# Shaping a nanobody interface against CcmA

The target is the bacterial cell shape determination protein CcmA: MAHTVIGAELTIEGEVSSEDAVVIRGMLRGKLTSKEAISVEQGGKVEADVEGASLTVCGVLTGNVKVEDRVDLKTGSKVVGNVKASRFTIADGAQFKGSVDMDVEG

The starting binder is a nanobody of 117 residues: QLQLVESGGGLVQAGGSLRLSCTASGSALRMGWFRQGPGKEREFVASINRLLGRTYYVDSVKGRFTISRDNAKNTLYLQMNSLKSEDTAVYYCAANNGGSYRNYDHWGKGTRVTVSS

The two are predicted to dock like this:
């Protein structure tokens, strides 16, 4: 419901921490933490370590990702780095280079 | 569907300690404790995630309460130290399998904690 938007014209260098979902339309370098979902929209670029409840990437992300639930790489996305999540999905047309460490419960 | 059963509540003197337990009938991505004091709305106390083990606390209990979980036993704990009369409440175990860390869709019946002076 509530969310924080980093707009397309904005470049942030530093550490961003939010209790709400975060939507990245612009550029973020450094570290991104949210207690909720993180979305990197088309045109968004993240060069950061990312931690949250879940992550959806339509844009570009370079860095290490740790999320509790899922990482979802959408068509056209490019992600480089290591991912830890319970689920990992990659759509046709997404690009990924790195490793995935998934929780296997059974 | 997911069932949560709390235990460990009781009467304790201020400054004392108490350990709450919650046994779940299955696994959940996030488990936590909420409490409702006399005449108050239910408030978040603490939560812990399954995969990364991250913990969150309301400011009023930081340094005094410790949340933990045993994933093999599907059991959640709350160690409560240095108890104060304002900690008097019914404590509820809660769980969810996604979404907000503050929005839970599975709840126990609660266990009463009374802190006397």
């Amino acid at each position: 419901m509530a969310h924080t938007v980093i707009g397309a014209e904005l470049t942030i260098e530093g550490e961003v921490s939010s209790e709400d979902a975060v939507v990245i339309r612009g550029m973020l370098r450094g570290k991104l933490t949210s207690k909720e979902a993180i979305s990197v929209e088309q045109g968004g670029k993240v060069e950061a370590d990312v931690e949250g409840a879940s992550l959806t990437v339509c844009g570009v992300l370079t860095g290490n990702v740790k999320v509790e639930d899922r990482v979802d790489l959408k068509t056209g996305s490019k992600v480089v780095g290591n991912v830890k999540a319970s689920r990992f999905t990659i759509a046709d047309g997404a690009q990924f280079k790195g490793s995935v460490d998934m929780d296997v419960e059974g | 569907q997911l069932q949560l059963v709390e235990s460990g509540g009781g009467l304790v003197q201020a400054g004392g300690s108490l350990r709450l337990s919650c046994t779940a009938s299955g696994s959940a991505l996030r488990m936590g404790w909420f409490r409702q004091g006399p005449g108050k709305e239910r408030e978040f106390v603490a939560s812990i995630n399954r995969l990364l083990g991250r913990t969150y606390y309301v400011d009023s209990v930081k340094g005094r309460f410790t949340i933990s979980r045993d994933n093999a036993k599907n059991t959640l704990y709350l160690q409560m130290n240095s108890l104060k009369s304002e900690d008097t409440a019914v404590y509820y175990c809660a769980a969810n399998n996604g979404g907000s860390y503050r929005n839970y869709d599975h709840w126990g019946k609660g266990t009463r904690v009374t802190v006397s002076s």

The site on CcmA combines short stretches of strand with neighbouring loops. The loops are largely acidic, carrying Glu19, Asp20, Glu36, Glu68, Asp69 and Asp103 alongside Lys35, while the strands contribute Glu51, Lys66, Val67, Lys84 and Ala85. All structures and outcomes here are computed from models of the interface rather than measured.

Residues are numbered sequentially along each chain, not by an antibody scheme, and the nanobody's binding loops are called CDR1, CDR2 and CDR3. Each round alters the running best, initially the starting design, and is compared with it.

## Around binder positions 49 and 101

Round 1 changes binder Leu29 to Ile in CDR1 and Asn49 to Arg at the start of CDR2. Predicted binding is weaker. Neither the start nor this variant can be placed reliably on CcmA, so contacts cannot explain the result.

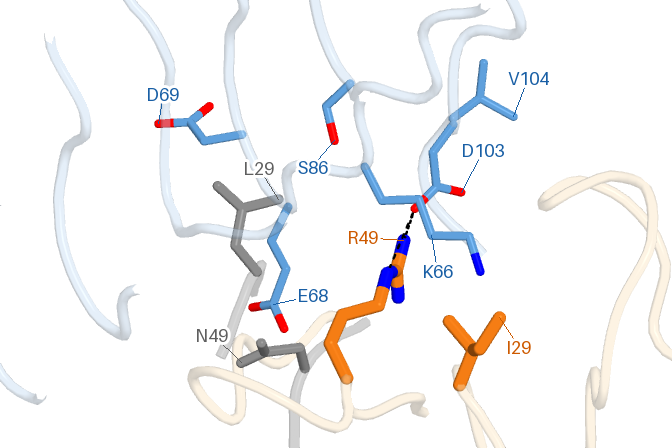
Leu29 to Ile and Asn49 to Arg, with old side chains gray, new ones orange, and target residues, including Glu68, Asp69 and Asp103, blue. The close-ups each come from a single predicted structure, whose polar contacts are dashed; the text goes by what most predictions agree on, which may be fewer bonds.

In round 2, binder Arg50 to Phe and Tyr56 to Trp are expected to hurt. The pair removes a positive charge and adds aromatic bulk around CDR2, but the placement is too uncertain to show whether either matters.

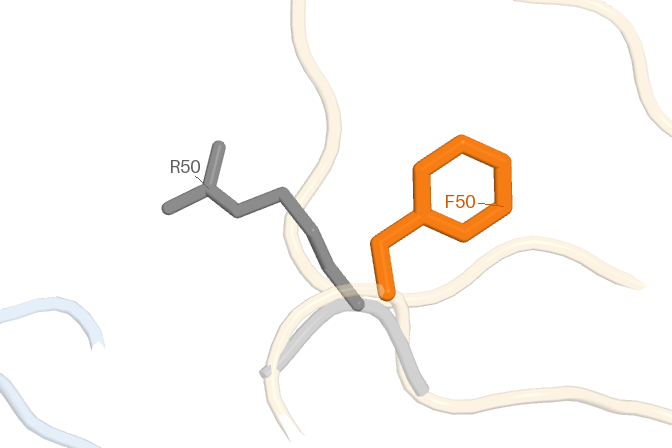
Arg50 to Phe, with the old binder laid onto the new pose and no target residue near enough to draw.

Round 3 changes binder Arg102 to Tyr in CDR3 and comes out behind in the prediction. Giving up a positive charge may be costly against an acidic surface, although no dependable pose supports that inference.

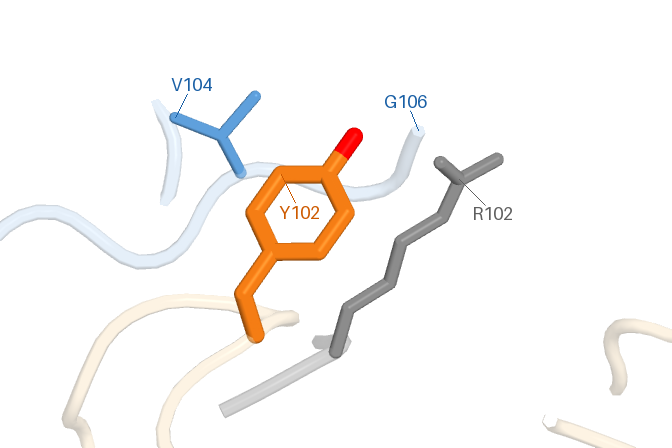
Arg102 to Tyr near target Val104 and Gly106, with the old binder overlaid on the new pose.

Round 4, binder Tyr101 to Arg, is predicted to bind more weakly. This time CDR3 trades a ring for a charge, and its contacts again remain unresolved.

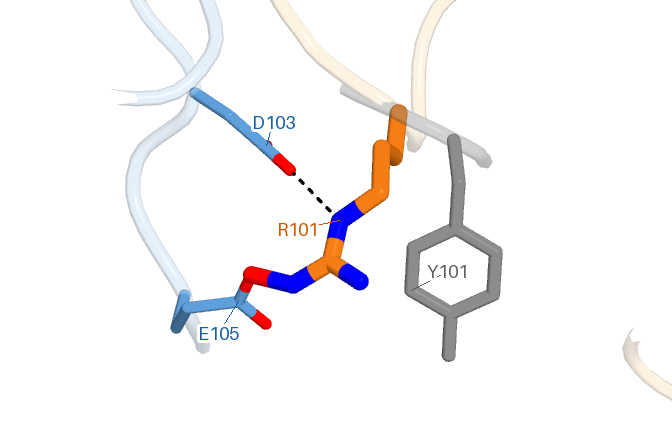
Tyr101 to Arg near target Asp103 and Glu105, with the old binder overlaid on the new pose.

Round 5 makes binder Asn49 to Arg alone, and predicted binding is weaker. There is no trustworthy pose to inspect, but rounds 4 and 5 together suggest that extra positive charge does not automatically suit an acidic target.

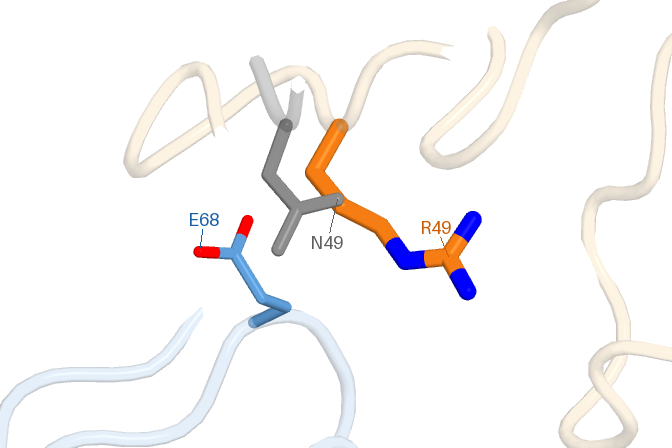
Asn49 to Arg beside target Glu68.

Round 6 combines binder Asn49 to Lys with Leu52 to Lys, and the pair is expected to hurt. These long, charged side chains leave the binding geometry unsettled, and the starting design remains the running best.

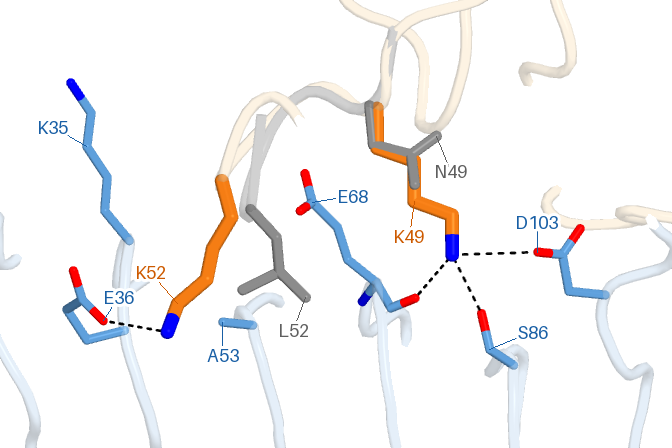
Asn49 to Lys and Leu52 to Lys near target Lys35, Glu36 and Glu68, with the old binder overlaid on the new pose.

Round 7 changes binder Asn49 to Gly and Tyr101 to Trp. The variant is predicted to bind far more tightly and becomes the running best. The model now settles on a pose in which Trp101 rests against target Glu19, Lys35 and Glu36 and hydrogen-bonds to the Glu19 backbone. Gly49 only grazes target Glu68.

Tryptophan plausibly fits because its broad ring can cover the carbon stems of charged residues while its NH donates a hydrogen bond. Glycine, having no side chain, may leave room for Glu68. Because the changes arrive together, neither can take sole credit.

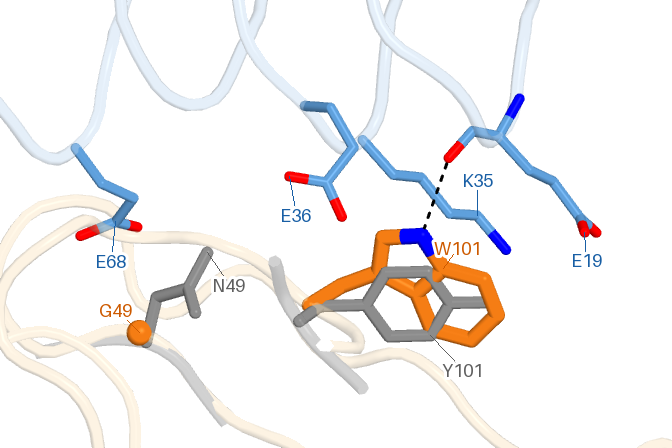
Asn49 to Gly and Tyr101 to Trp with target Glu19, Lys35, Glu36 and Glu68.

Round 8 changes binder Gly49 to Tyr and Asn103 to Asp, and predicted binding is much weaker. Tyr49 presses against target Glu68 and hydrogen-bonds to the Lys35 backbone, while binder position 103 loses its faint contact with target Glu36. Other binder residues gain contacts with target Glu68 and Ser86, but Trp101 stops packing against target Glu19. The bulky tyrosine may shift the binder, or the added acid may be repelled. New contacts alone do not guarantee a better fit.

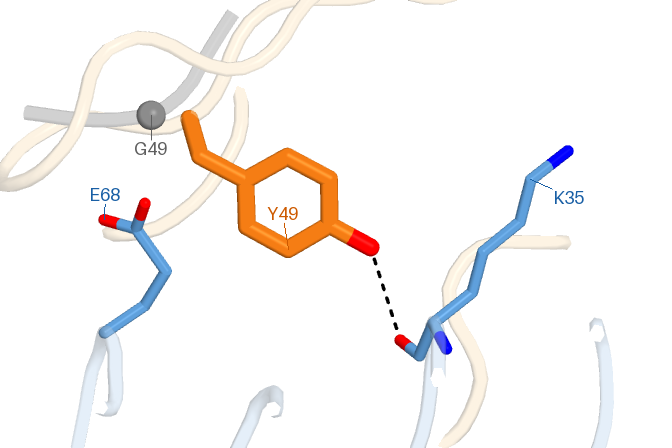
Gly49 to Tyr with target Lys35 and Glu68.

## CDR2 and the surface around target Asp103

In round 9, binder Leu51 to Ser and Arg102 to Lys come out behind in the prediction. Ser51 keeps the backbone hydrogen bond to target Glu68 and the contact with Asp103, but loses leucine's packing against Lys84 and Ala85. Lys102 forms a salt bridge with target Asp20 alone, whereas arginine also reaches Glu19. Either loss could contribute, since serine covers less surface than leucine and lysine offers a narrower charged tip than arginine.

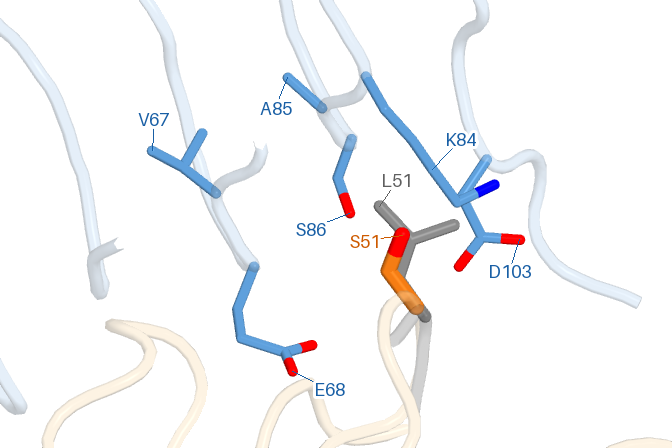
Leu51 to Ser among target Glu68, Lys84, Ala85 and Asp103.

Round 10 changes binder Arg50 to Asn, which is expected to hurt. The backbone hydrogen bond to target Glu68 survives, but the short, neutral amide gives up the salt bridges with target Asp103 and Glu105. Elsewhere, binder Arg54 gains packing against target Glu51, and Arg102 loses its bridge to target Glu19. This single change suggests that position 50 benefits from reach and positive charge, and the round 7 design stays in place.

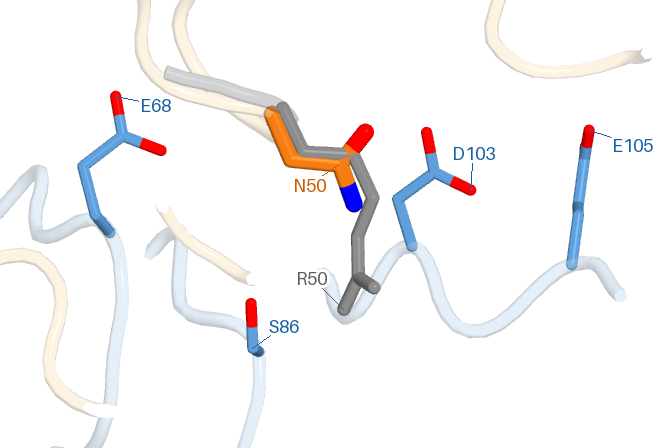
Arg50 to Asn with target Glu68, Ser86, Asp103 and Glu105.

## CDR3 and the loop at target Lys35 and Glu36

Round 11 changes binder Leu29 to Thr and Ser100 to Thr. Predicted binding is stronger, and both changes are carried forward. Position 29 shifts its packing from target Asp69 to Glu68, while position 100 exchanges a hydrogen bond to target Glu36 for packing against it. Next door, Trp101 gains a main-chain hydrogen bond with the backbone of target Lys35. Threonine branches close to the backbone and may steady the loops, though the contribution of each change is unknown.

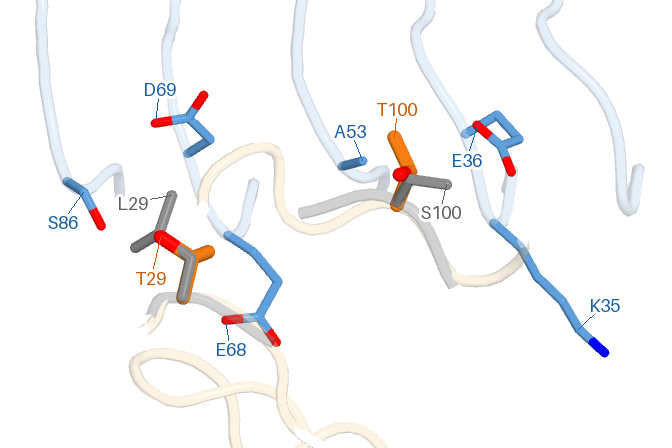
Leu29 to Thr and Ser100 to Thr with target Lys35, Glu36, Glu68 and Asp69.

Round 12, binder Thr100 to Ser with Trp101 to Arg, is predicted to bind far more weakly. Ser100 restores the hydrogen bond to target Glu36. Arg101 still meets target Lys35 through both backbone bonding and packing, but now brings a like charge close to it. Tryptophan's contacts with target Glu19 and Glu36 disappear, as does the bridge from Arg102 to Glu19. Lost ring packing and charge repulsion are likely causes, although the serine may share the blame.

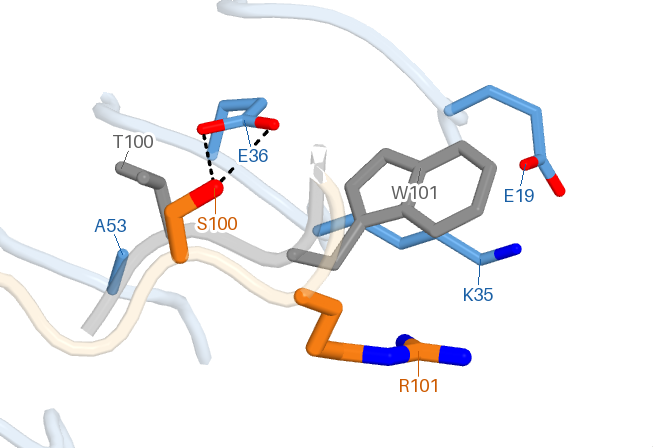
Thr100 to Ser and Trp101 to Arg with target Glu19, Lys35, Glu36 and Ala53.

## The rim and the loop at target Glu68 and Asp69

Round 13 changes binder Ser27 to Ile, and predicted binding is essentially unchanged. Neither side chain at this CDR1 position makes a lasting contact with CcmA, so the extra hydrophobic surface appears to go unused. The running best keeps serine.

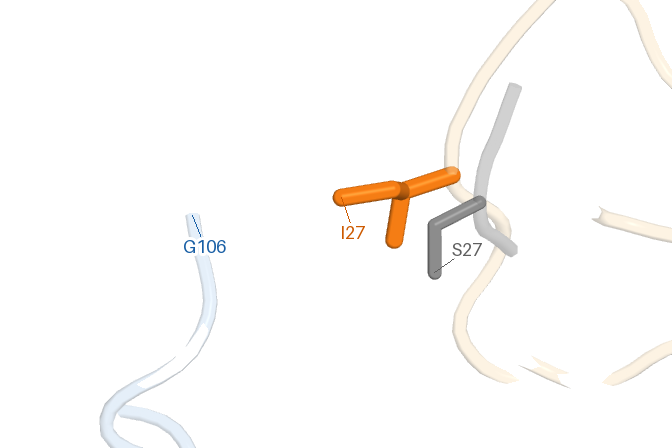
Ser27 to Ile with target Gly106.

Round 14 pairs binder Gly49 to Ser with Tyr104 to Trp and comes out far behind in the prediction. Ser49 packs against target Glu68 and hydrogen-bonds to it, whereas position 104 has no consistent target contact with either ring. Binder Leu51 gains packing against Glu68, and Trp101 gains a hydrogen bond to target Glu36. However, binder Arg30 loses its salt bridge with Glu68, Thr100 its packing against Glu36, and Trp101 its bond to the target Glu19 backbone.

As in round 8, a side chain at position 49 makes local contacts while others are lost. Crowding is a reasonable inference, but both rounds include a second change.

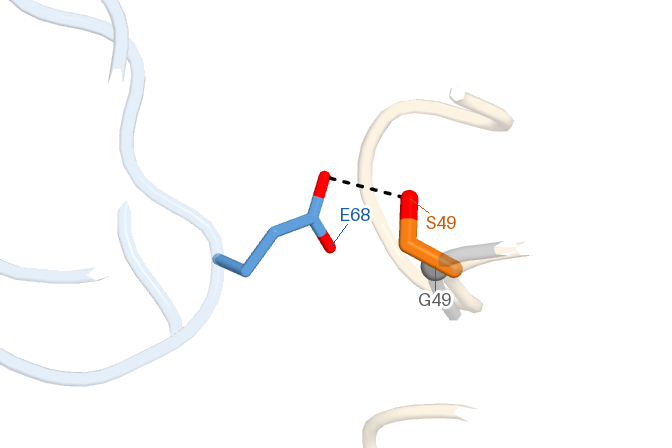
Gly49 to Ser beside target Glu68.

Round 15 changes binder Gly98 to His in CDR3. It is expected to help and joins the running best. Like glycine, histidine only brushes target Ala53 and Asp69, so its own contacts do not explain the gain. Nearby, Thr100 gains packing against Ala53 and the Trp101 backbone gains a hydrogen bond to target Glu36, while Arg102 loses its bridge to target Glu19. Replacing a flexible glycine may favor a useful loop shape.

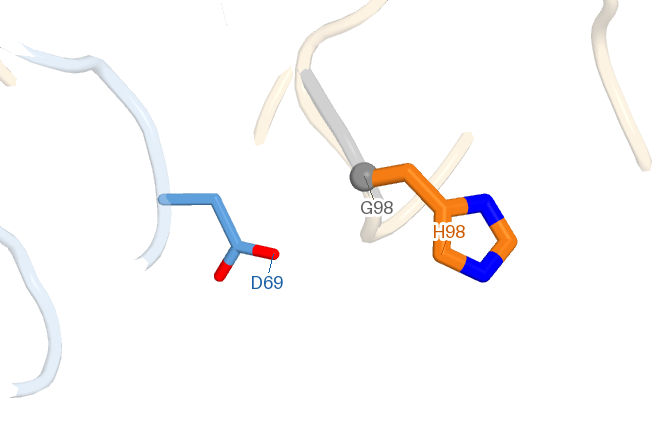
Gly98 to His beside target Asp69.

In round 16, binder His98 to Thr leaves predicted binding about level, and histidine is retained. Threonine makes the same glancing contacts with target Ala53 and Asp69. That such different residues perform alike suggests that having a side chain here matters more than histidine's particular chemistry.

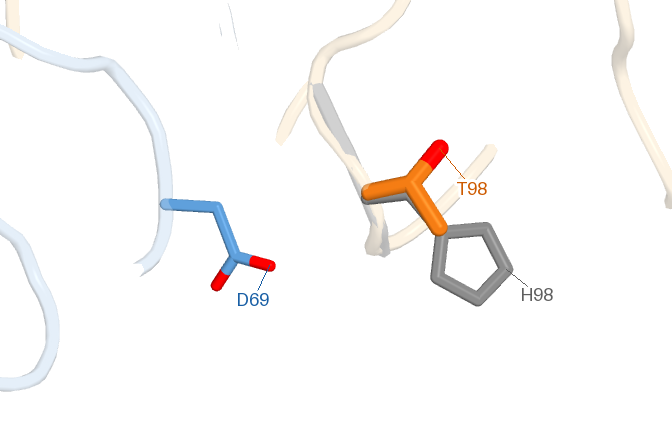
His98 to Thr beside target Asp69.

## The whole interface

The overall best is the round 15 design, which is predicted to bind far more tightly than the start and has a confidently modelled interface. It carries Leu29 to Thr, Asn49 to Gly, Gly98 to His, Ser100 to Thr and Tyr101 to Trp.

Its sequence is: QLQLVESGGGLVQAGGSLRLSCTASGSATRMGWFRQGPGKEREFVASIGRLLGRTYYVDSVKGRFTISRDNAKNTLYLQMNSLKSEDTAVYYCAANNHGTWRNYDHWGKGTRVTVSS

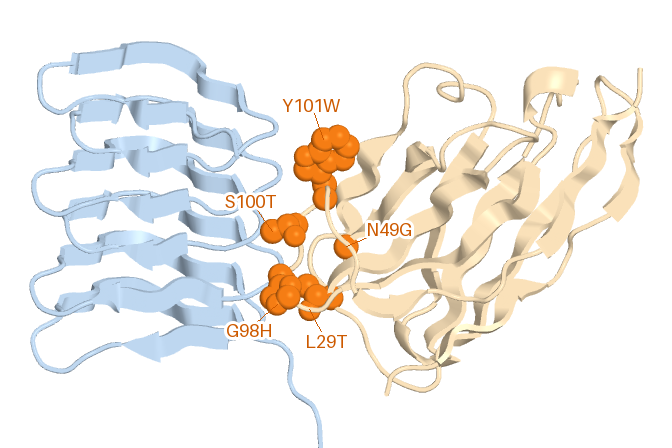
The final complex, with CcmA pale blue, the nanobody pale orange, and side chains that differ from the start as orange spheres.

The predictions favor a binder that grips CcmA around both Glu68 and Glu36. Target Glu68 takes backbone hydrogen bonds from binder Arg50, Leu51 and Leu52, a salt bridge from Arg30 and packing from Thr29. A long, positive side chain suits position 50, where arginine reaches target Ser86 and Asp103. The leucines supply hydrophobic cover for the strands around target Val67, Lys84 and Ala85, and binder Arg54 pairs with target Glu51.

Around target Glu36, the favored arrangement has a large, hydrogen-bonding ring at binder position 101, lying across target Glu19, Lys35 and Glu36. It is flanked by compact Thr100 and by Arg102, which pairs with target Asp20, while binder Tyr56 rests against Lys35. Behind these contacts, the models prefer glycine at position 49 but histidine or threonine at 98.

The predictions argue against filling position 49, placing a positive charge at 101, or trimming the side chains at 50 and 51, although several of these lessons rest on paired changes. Even on this acidic surface, they favor positive charge where it meets a specific partner and leaves the neighbouring contacts intact.